Q: The target is an FHA domain-containing protein from Thiomonas, possibly just one domain of it: MSKILIFLPDAVSHAIALRQPRLHIGRHRHNTIALPDPHVSGVHAVLQQTDGDWWIEDLGSTNGTWLNGKRINASILLPQDTLRIGGCTLRLLPSARENPDKPSRKTNDQFHEALTVPADFGPTDLMRSI

The starting antibody Fv, numbered sequentially along each chain, is: VH: QVQLQQSDAELVKPGASVKISCKASGYTFTDFHIHWVKQKPEQGLEWIGYIRLSDGKTKYNEKFKGKATLTADKSSSTAYMQLNSLTSEDSAVYFCKMPPLEYWGQGTTLTVSS VL: DIVMTQSQKFMSTSLGNRVSVTCKASQNIGQYLAWFQQKPGQSPKTLIYSGSERASGVPDRFTGSGSGTDFTLTINNVQSEDLAEYFCQQSVSTPITFGGGTKLEIK

Co-folded model of the target and the binder:
Amino acid sequence: MSKILIFLPDAVSHAIALRQPRLHIGRHRHNTIALPDPHVSGVHAVLQQTDGDWWIEDLGSTNGTWLNGKRINASILLPQDTLRIGGCTLRLLPSARENPDKPSRKTNDQFHEALTVPADFGPTDLMRSI
Amino acid sequence: QVQLQQSDAELVKPGASVKISCKASGYTFTDFHIHWVKQKPEQGLEWIGYIRLSDGKTKYNEKFKGKATLTADKSSSTAYMQLNSLTSEDSAVYFCKMPPLEYWGQGTTLTVSS
Amino acid sequence: DIVMTQSQKFMSTSLGNRVSVTCKASQNIGQYLAWFQQKPGQSPKTLIYSGSERASGVPDRFTGSGSGTDFTLTINNVQSEDLAEYFCQQSVSTPITFGGGTKLEIK
């Protein structure tokens, strides 16, 4: 089962299992993934599984959703990506069954289409030994 | 599977210093943290601080500033905790721990005795 | 600092019963709570992380529930090997803090 690693602003880290195909991320406690940071919107973003891939979509947040230093509306989330929401950093930890050689980046326009784009993964990550 | 292997038990005299090690293996994440925790007999657990292995960044519980010094050797994946100016109050079992999946080391017993 | 309170220091039960160990946080910690089991003379073992996620190799008779400030570790069908002390831990902010522990005795 895939997990999301969460690094809070003072470098405290967590893992949350992705047990649902759609998880809301935000400051409010009713989000599936609650980020206790004043720079995070109450309902900030959604993490959604579509055609076997995980996608992150900004829901009109005040401070934006940032993927590898770039502000996004929506994008595929790959295991090597650094997702920033407020002062929090998030990273996908794939299940043992997931293919690490996934297609390259997909954009907001591609989010609403069938997925065939190869994944991009970095050379540095903690997932090589898993 | 992540494994945290700590150094052996220590018996030391008051006023001395000691350095306890925690070697990490089986991990895939390069930017992880080693946390240190103190447990005295029949007492609770106290968080001492953490060190990030990738760059040596630390954060300390205010209670342990000046008592504990955290260092790391990235090439050997080993974290160290030095405890200074030891007194009988420092006698405890010391654990290292690795979030986010909360792996624990086996513990290192420190006995400070005259 | 976030205070973690386990109001029950001792609990006693019989084999096969269900027990619930509670933990209360002094402020909202979301889902950022872990449960540990510690047997005499051993290091803690992680049972539950992130409020409800069972660690690898933990029997499904252990379940974690709750969010916000009130959390419960439930042990169904208690076995003799469950004789241990159980601790909760919050990881939302430093200093990381632990509950005082709950010792489970089996009649």
């Amino acid at each position: 089962m895939s997990k999301i690693l969460i690094f809070l602003p003072d470098a405290v880290s967590h893992a949350i299992a992705l047990r649902q195909p759609r998880l809301h991320i935000g400051r409010h406690r009713h989000n599936t993934i609650a980020l206790p940071d004043p720079h995070v919107s109450g309902v900030h973003a959604v993490l959604q599984q579509t055609d076997g891939d995980w996608w992150i979509e900004d829901l009109g947040s005040t401070n934006g959703t940032w993927l590898n230093g770039k502000r996004i509306n929506a994008s595929i989330l790959l295991p090597q990506d650094t997702l920033r929401i407020g002062g929090c950093t998030l990273r996908l930890l794939p299940s043992a069954r997931e293919n690490p050689d996934k297609p390259s980046r997909k954009t907001n326009d591609q989010f609403h289409e069938a997925l065939t784009v190869p994944a991009d993964f970095g050379p540095t990550d903690l997932m090589r030994s898993i | 599977q992540v494994q945290l292997q700590q150094s052996d038990a220590e018996l030391v005299k008051p006023g001395a210093s000691v350095k306890i090690s925690c070697k990490a293996s089986g991990y895939t994440f390069t930017d992880f943290h080693i946390h240190w925790v103190k447990q005295k007999p029949e007492q609770g657990l106290e968080w001492i601080g953490y060190i990030r292995l990738s760059d040596g960044k630390t954060k300390y519980n205010e209670k342990f500033k000046g008592k504990a010094t955290l260092t790391a050797d990235k090439s050997s994946s080993t974290a160290y905790m030095q405890l200074n100016s030891l007194t009988s109050e420092d006698s405890a079992v010391y654990f290292c721990k690795m979030p986010p999946l909360e792996y624990w080391g086996q513990g290192t017993t420190l006995t400070v005795s005259s | 600092d976030i205070v973690m309170t386990q109001s029950q220091k001792f609990m006693s039960t019989s084999l096969g019963n269900r027990v619930s160990v509670t933990c209360k946080a002094s402020q909202n910690i979301g889902q950022y709570l872990a449960w540990f089991q510690q047997k005499p003379g051993q290091s803690p073992k992680t049972l539950i992380y992130s409020g409800s996620e069972r660690a690898s190799g933990v029997p499904d008779r252990f379940t974690g529930s709750g969010s916000g400030t009130d959390f419960t570790l439930t042990i169904n069908n208690v076995q003799s090997e469950d004789l241990a002390e159980y601790f909760c831990q919050q990881s939302v902010s430093t200093p990381i803090t632990f509950g005082g522990g709950t010792k489970l005795e089996i009649k």

A: All structures and binding effects here are computed estimates that only experiments could confirm.

Q: The first trial is light-chain E53D + S91W + S93K. E53 forms a salt bridge with target R19, the backbone of S91 hydrogen-bonds to target H14, and S93 grazes target D10 and V12. What happens?

A: Predicted affinity falls, and the starting design stays. The complex is too uncertain to read contacts from. Tryptophan may crowd the site, or the shorter aspartate may miss target R19.

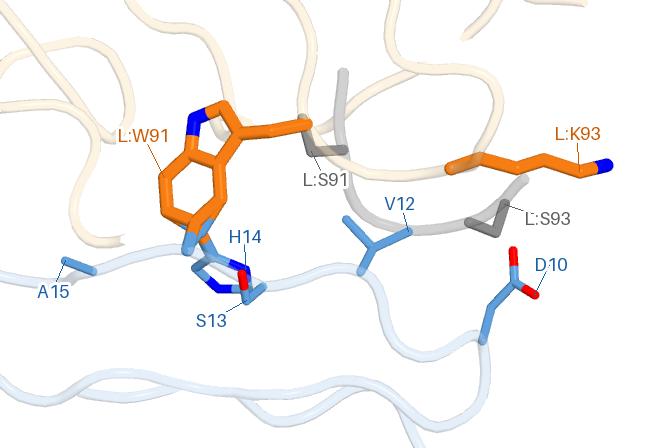
Light-chain S91W + S93K near target D10, V12 and H14, with old side chains gray, new ones orange and target residues blue. Only one of the repeated predictions is pictured each time, with dashes for its possible hydrogen bonds; the text follows the consensus of the predictions, so the two can differ.

Q: What about light-chain Y32F? This CDR-L1 tyrosine rests against target H14, A34 and P36 and hydrogen-bonds to the A34 backbone.

A: The calculation favors it, making it the working design. Phenylalanine gives up the hydrogen bond but meets target I6 and L8 alongside H14 and P36. Without the hydroxyl, the ring probably settles more easily into this hydrophobic patch.

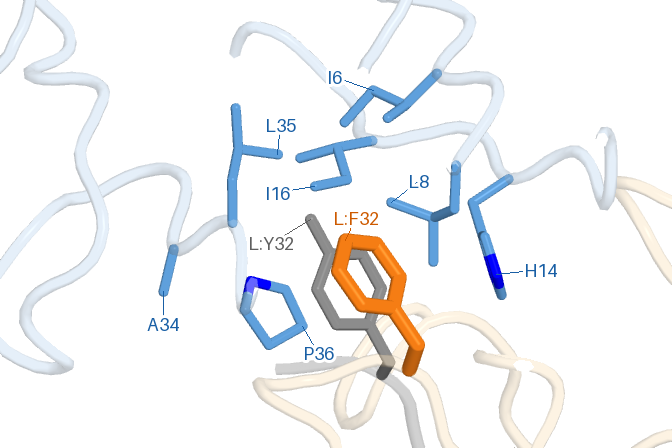
Light-chain Y32F among target I6, L8, H14, A34 and P36.

Q: Heavy-chain T30, in CDR-H1, has no lasting contact with the target. How does T30M fare?

A: Predicted affinity hardly moves, so it is not kept. Methionine makes no stable contact either.

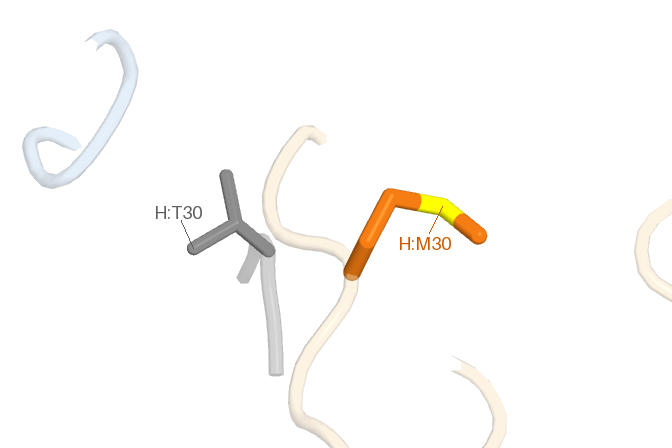
Heavy-chain T30M, with the old binder overlaid on the new pose and no target residue close enough to draw.

Q: Next is heavy-chain H33Y + H35I with light-chain S91E. H33 brushes target F7 and A11, H35 makes no stable contact, and S91 hydrogen-bonds to target H14.

A: Predicted affinity rises, and all three enter the working design. The pose shifts: heavy-chain Y33 lies against target V12 and S13, and I35 just reaches V12. Light-chain E91 also meets that valine and keeps the backbone bond to target H14. With heavy-chain Y50 and P99 closing in too, better burial of target V12 is a plausible cause, though no single replacement can be credited.

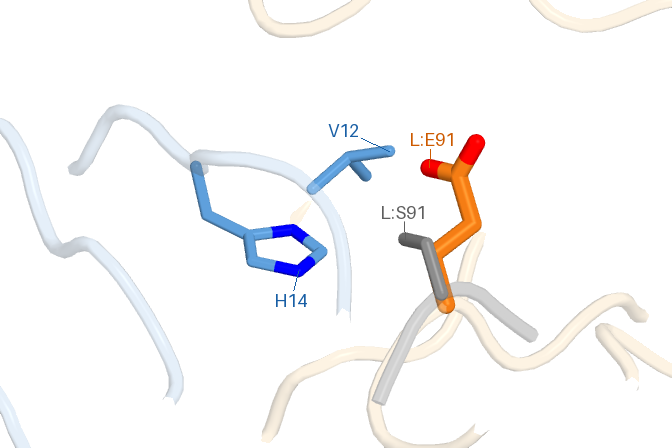
Light-chain S91E beside target V12 and H14.

Q: And heavy-chain D31T with light-chain I29F + S50T? D31 skims target S13 and R91, I29 skims target P36, and S50 hydrogen-bonds to the backbone of target A15.

A: The set is strongly disfavored by the calculation. Light-chain T50 leans on target I16 instead of making that bond, F29 gains nothing, and heavy-chain T31 is out of contact. The lost bond may matter, as may extra bulk within CDR-L1.

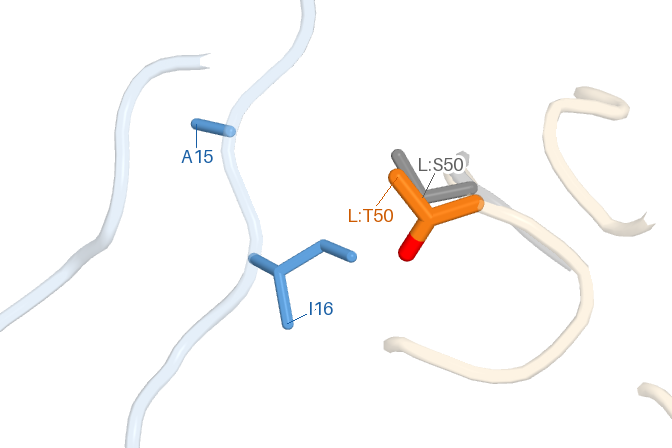
Light-chain S50T near target A15 and I16, with the old binder overlaid on the new pose.

Q: Light-chain S93 in CDR-L3 lightly touches target D10 and A11. What does S93T do?

A: The prediction is essentially unchanged, and serine stays. Threonine makes the same faint contacts, so its extra methyl apparently finds little to do.

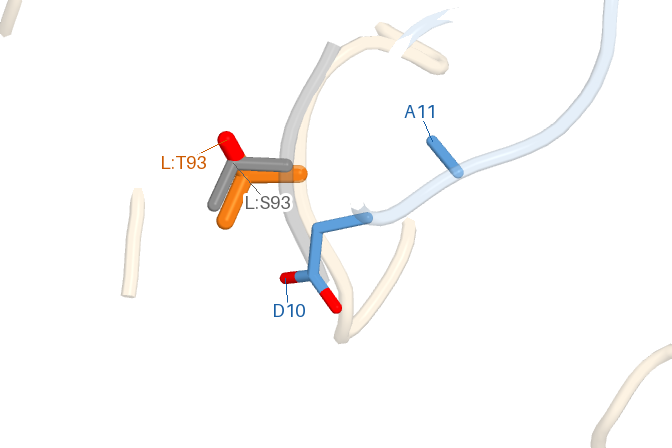
Light-chain S93T beside target D10 and A11.

Q: What of heavy-chain Y50L with light-chain S93G + I96F? Y50 covers target A11 and V12, S93 grazes target D10 and A11, and I96 grazes target V12.

A: This is predicted to bind far worse, with no reliable placement on the target. Losing the tyrosine ring, loosening CDR-L3 with glycine and crowding target V12 are all possible causes.

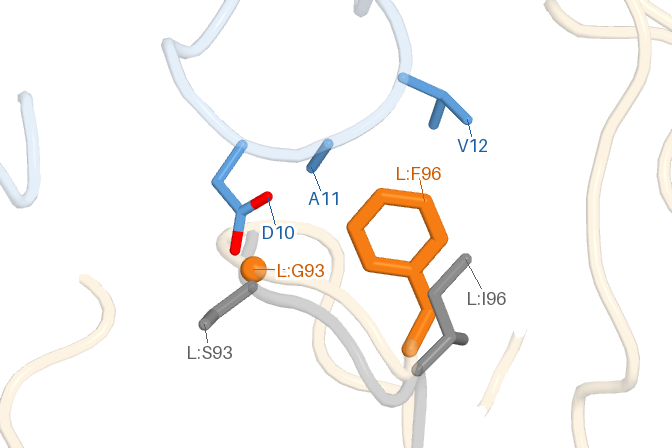
Light-chain I96F + S93G overlaid on the earlier pose, near target D10, A11 and V12.

Q: Now take heavy-chain P99A + E102Q with light-chain S50N. P99 sits against target V12, E102 has no stable contact, and S50 bonds to the target A15 backbone.

A: Predicted affinity rises, and the working design takes all three. Heavy-chain A99 and light-chain N50 preserve the old contacts, while heavy-chain Q102 stays clear. Nearby, heavy-chain I35 closes on target V12 and P100 on target A15. CDR-H3 may seat better without one proline, but the contributions cannot be separated.

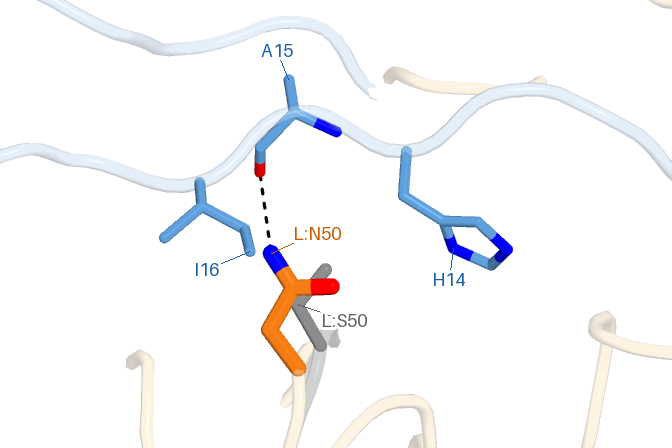
Light-chain S50N beside target H14, A15 and I16.

Q: How about heavy-chain Y50S alone, replacing the CDR-H2 ring over target A11 and V12?

A: Predicted affinity falls steeply. Serine only brushes target A11, and a new salt bridge from heavy-chain D31 to target R91 does not compensate. The ring's broad surface seems necessary to cover this target loop.

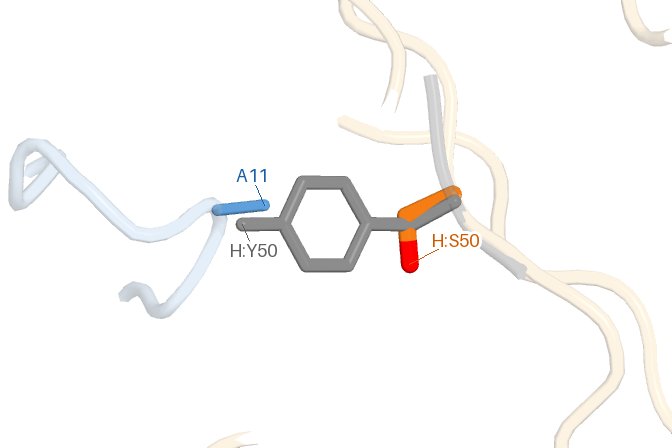
Heavy-chain Y50S near target A11, with the old binder overlaid on the new pose.

Q: Consider heavy-chain P100R with light-chain I29P + E91P. P100 nestles against target L5, H14 and A15, and I29 skims target P36. E91 contacts target V12 and bonds through its backbone to target H14.

A: The calculation strongly disfavors it and yields no trustworthy complex. Arginine brings a long, charged side chain to a largely nonpolar spot, and the new prolines could distort both light-chain loops.

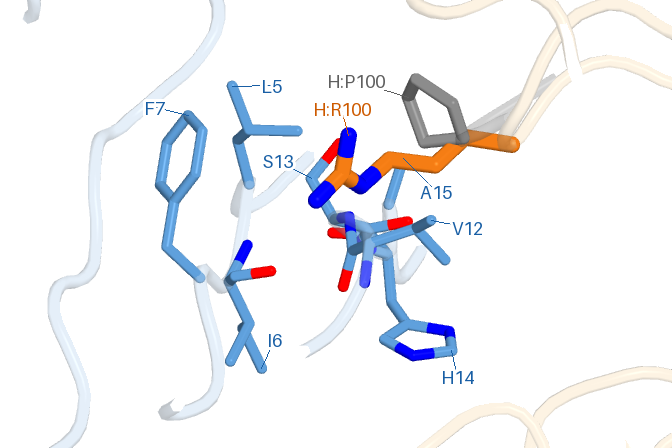
Heavy-chain P100R overlaid on the earlier pose, near target L5, H14 and A15.

Q: And heavy-chain P100L with light-chain G30V? P100 has those same partners, while G30 lightly touches target A34 and P36.

A: Predicted binding is much weaker. Leucine keeps proline's partners and valine presses on target A34 and P36, but light-chain F32 loses target I6 and L35. Valine may displace CDR-L1, or CDR-H3 may need proline's rigidity.

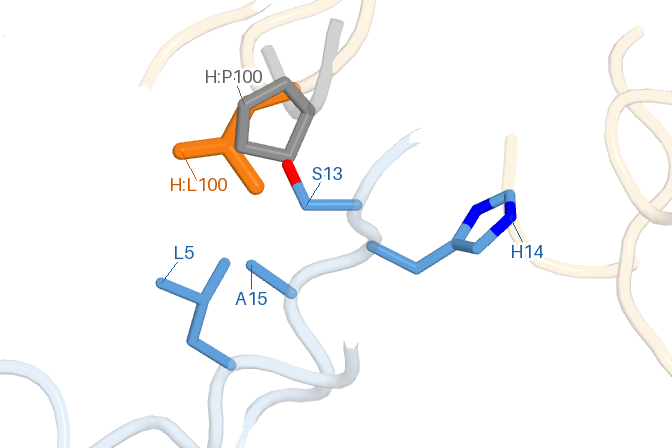
Heavy-chain P100L against target L5, H14 and A15.

Q: What about light-chain F32G + E91Y + T94P? F32 now contacts target I6, L8, H14, I16, L35 and P36. E91 meets target V12 and H14, and T94 grazes target D10.

A: Predicted affinity drops sharply, and the pose is unresolved. Removing the ring probably leaves the hydrophobic patch unfilled, though both CDR-L3 replacements could add harm.

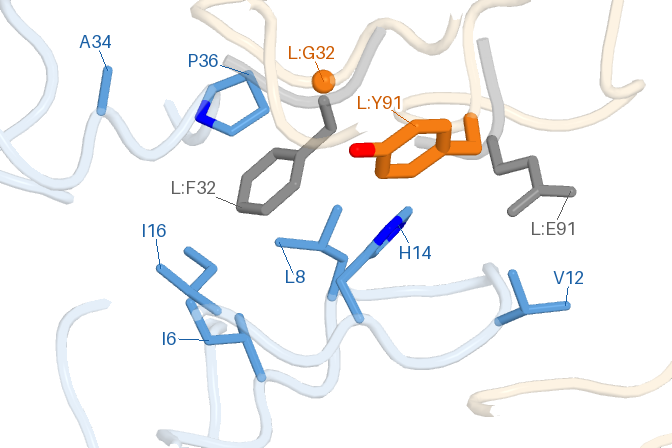
Light-chain F32G + E91Y overlaid on the earlier pose, near target I6, L8, V12, H14 and P36.

Q: Next comes light-chain N28D + I29T + F32Y. N28 rests on target P36, I29 skims it, and F32 fills that patch.

A: The calculation rates it about level, so the working design stands. D28 and T29 lose contact, while Y32 regains the bond to the target A34 backbone but leaves target I6, I16 and L35. Phenylalanine's earlier advantage may depend on its neighbours, or the other replacements may offset its loss.

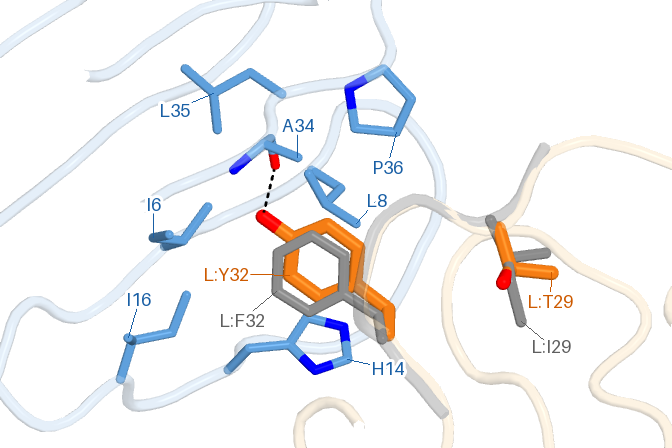
Light-chain F32Y + I29T near target L8, H14, A34 and P36, with the old binder overlaid on the new pose.

Q: How does light-chain I29W do alone, given that isoleucine only skims target P36?

A: It is predicted to bind much worse. Tryptophan adds no grip, while light-chain N28, F32 and S67 lose target P36, L35 and R29, respectively. This position probably supports the shape of CDR-L1, which a large ring would disturb.

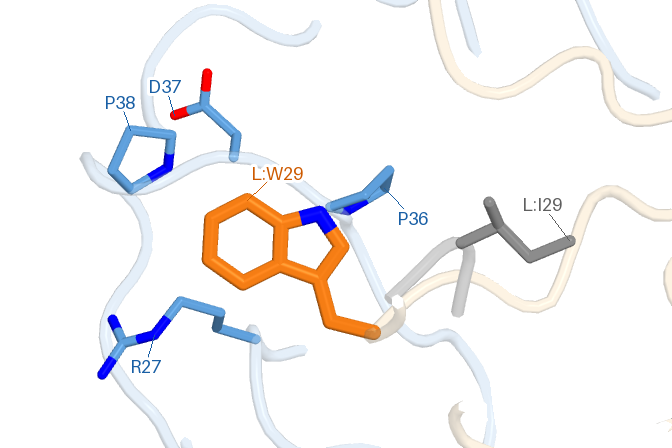
Light-chain I29W near target R27, P36, D37 and P38, with the old binder overlaid on the new pose.

Q: And heavy-chain Y50L with light-chain Y49W + E91D? Y50 covers target A11 and V12, framework Y49 brushes target A15, and E91 meets target V12 and H14.

A: Predicted affinity falls. Light-chain D91 still engages both partners, and new hydrogen bonds to target D10 appear elsewhere. However, light-chain W49 loses contact and heavy-chain L50 scarcely reaches target V12. As with Y50S, the missing ring is a likely cost.

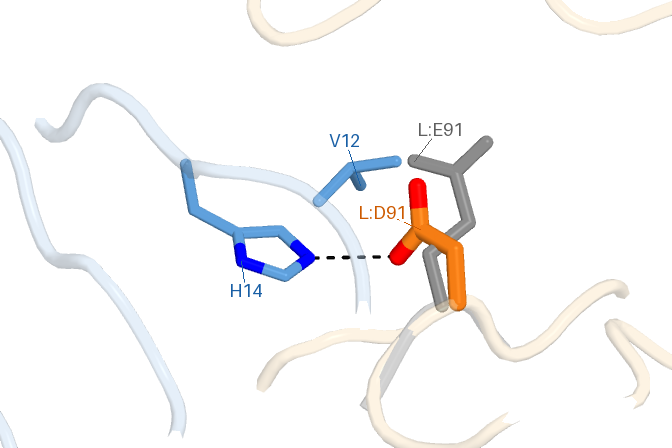
Light-chain E91D beside target V12 and H14.

Q: What about light-chain F32G + N50L? F32 occupies the patch around target I6 and L8, and N50 bonds to the target A15 backbone.

A: The pair is heavily disfavored by the calculation, with no dependable pose. Glycine cannot fill the patch and leucine's side chain cannot hydrogen-bond, so two anchors probably go at once.

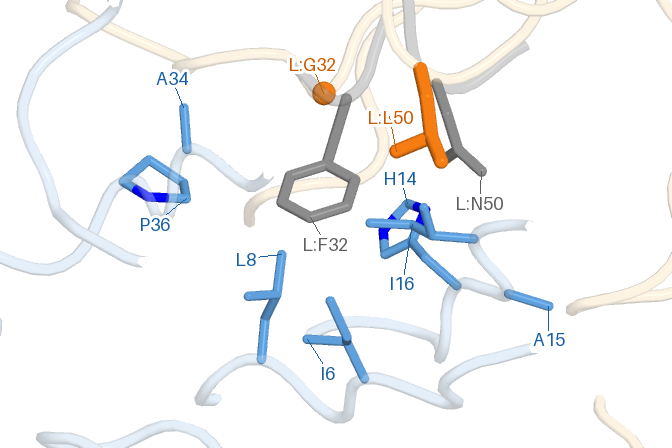
Light-chain F32G + N50L overlaid on the earlier pose, near target I6, L8, H14, A15 and P36.

Q: Take heavy-chain L101E with light-chain I96S. Neither old residue has a lasting target contact in the working design.

A: The pair is predicted to bind better, and both are kept. Neither new residue holds a target contact. Heavy-chain F29 gains target A15 and light-chain E91 loses target V12, which does not clearly explain the improvement.

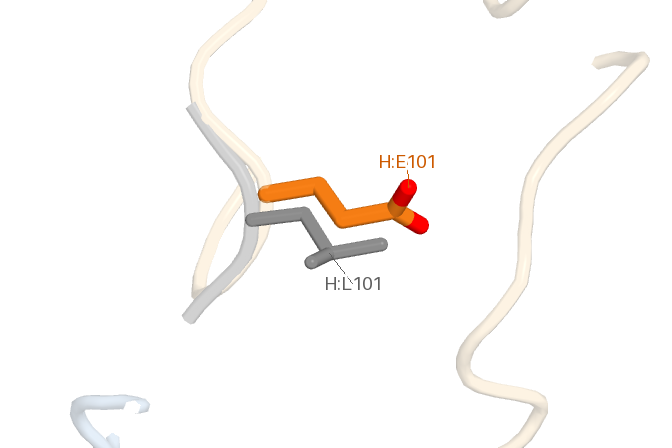
Heavy-chain L101E, with no target residue close enough to draw.

Q: Which design is best overall?

A: That one, which is predicted to bind far better than the start, with a confidently modelled interface. It carries heavy-chain H33Y + H35I + P99A + L101E + E102Q and light-chain Y32F + S50N + S91E + I96S.

Its sequence is: VH: QVQLQQSDAELVKPGASVKISCKASGYTFTDFYIIWVKQKPEQGLEWIGYIRLSDGKTKYNEKFKGKATLTADKSSSTAYMQLNSLTSEDSAVYFCKMAPEQYWGQGTTLTVSS VL: DIVMTQSQKFMSTSLGNRVSVTCKASQNIGQFLAWFQQKPGQSPKTLIYNGSERASGVPDRFTGSGSGTDFTLTINNVQSEDLAEYFCQQEVSTPSTFGGGTKLEIK

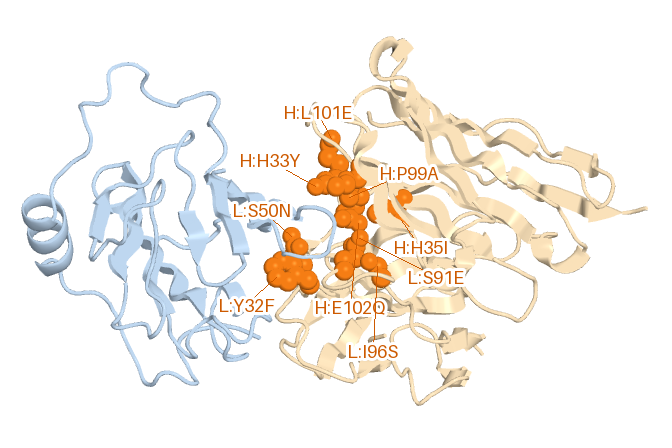
The final complex, with the target pale blue, the binder pale orange and side chains that differ from the start as orange spheres.

Q: What does this target want from a binder?

A: The predictions favor covering its nonpolar surfaces closely. An aromatic ring at light-chain 32, phenylalanine or in some settings tyrosine, fills the patch around target L8, H14 and P36. Heavy-chain Y33 and Y50, with aliphatic I35 and A99, surround target V12, while compact P100 fits against target L5, H14 and A15.

Polar contacts complete the modelled interface. Light-chain 50 suits serine or asparagine, which bond to the target A15 backbone, and the backbone of light-chain E91 bonds to target H14. Light-chain E53 pairs with target R19, while heavy-chain K59 and light-chain T94 hold target D10.

The clearest things to avoid are a small side chain at heavy-chain 50 and a bulky ring at light-chain 29. Combined replacements also argue, less directly, against glycine at light-chain 32, large aromatics at light-chain 91 and giving up heavy-chain P100.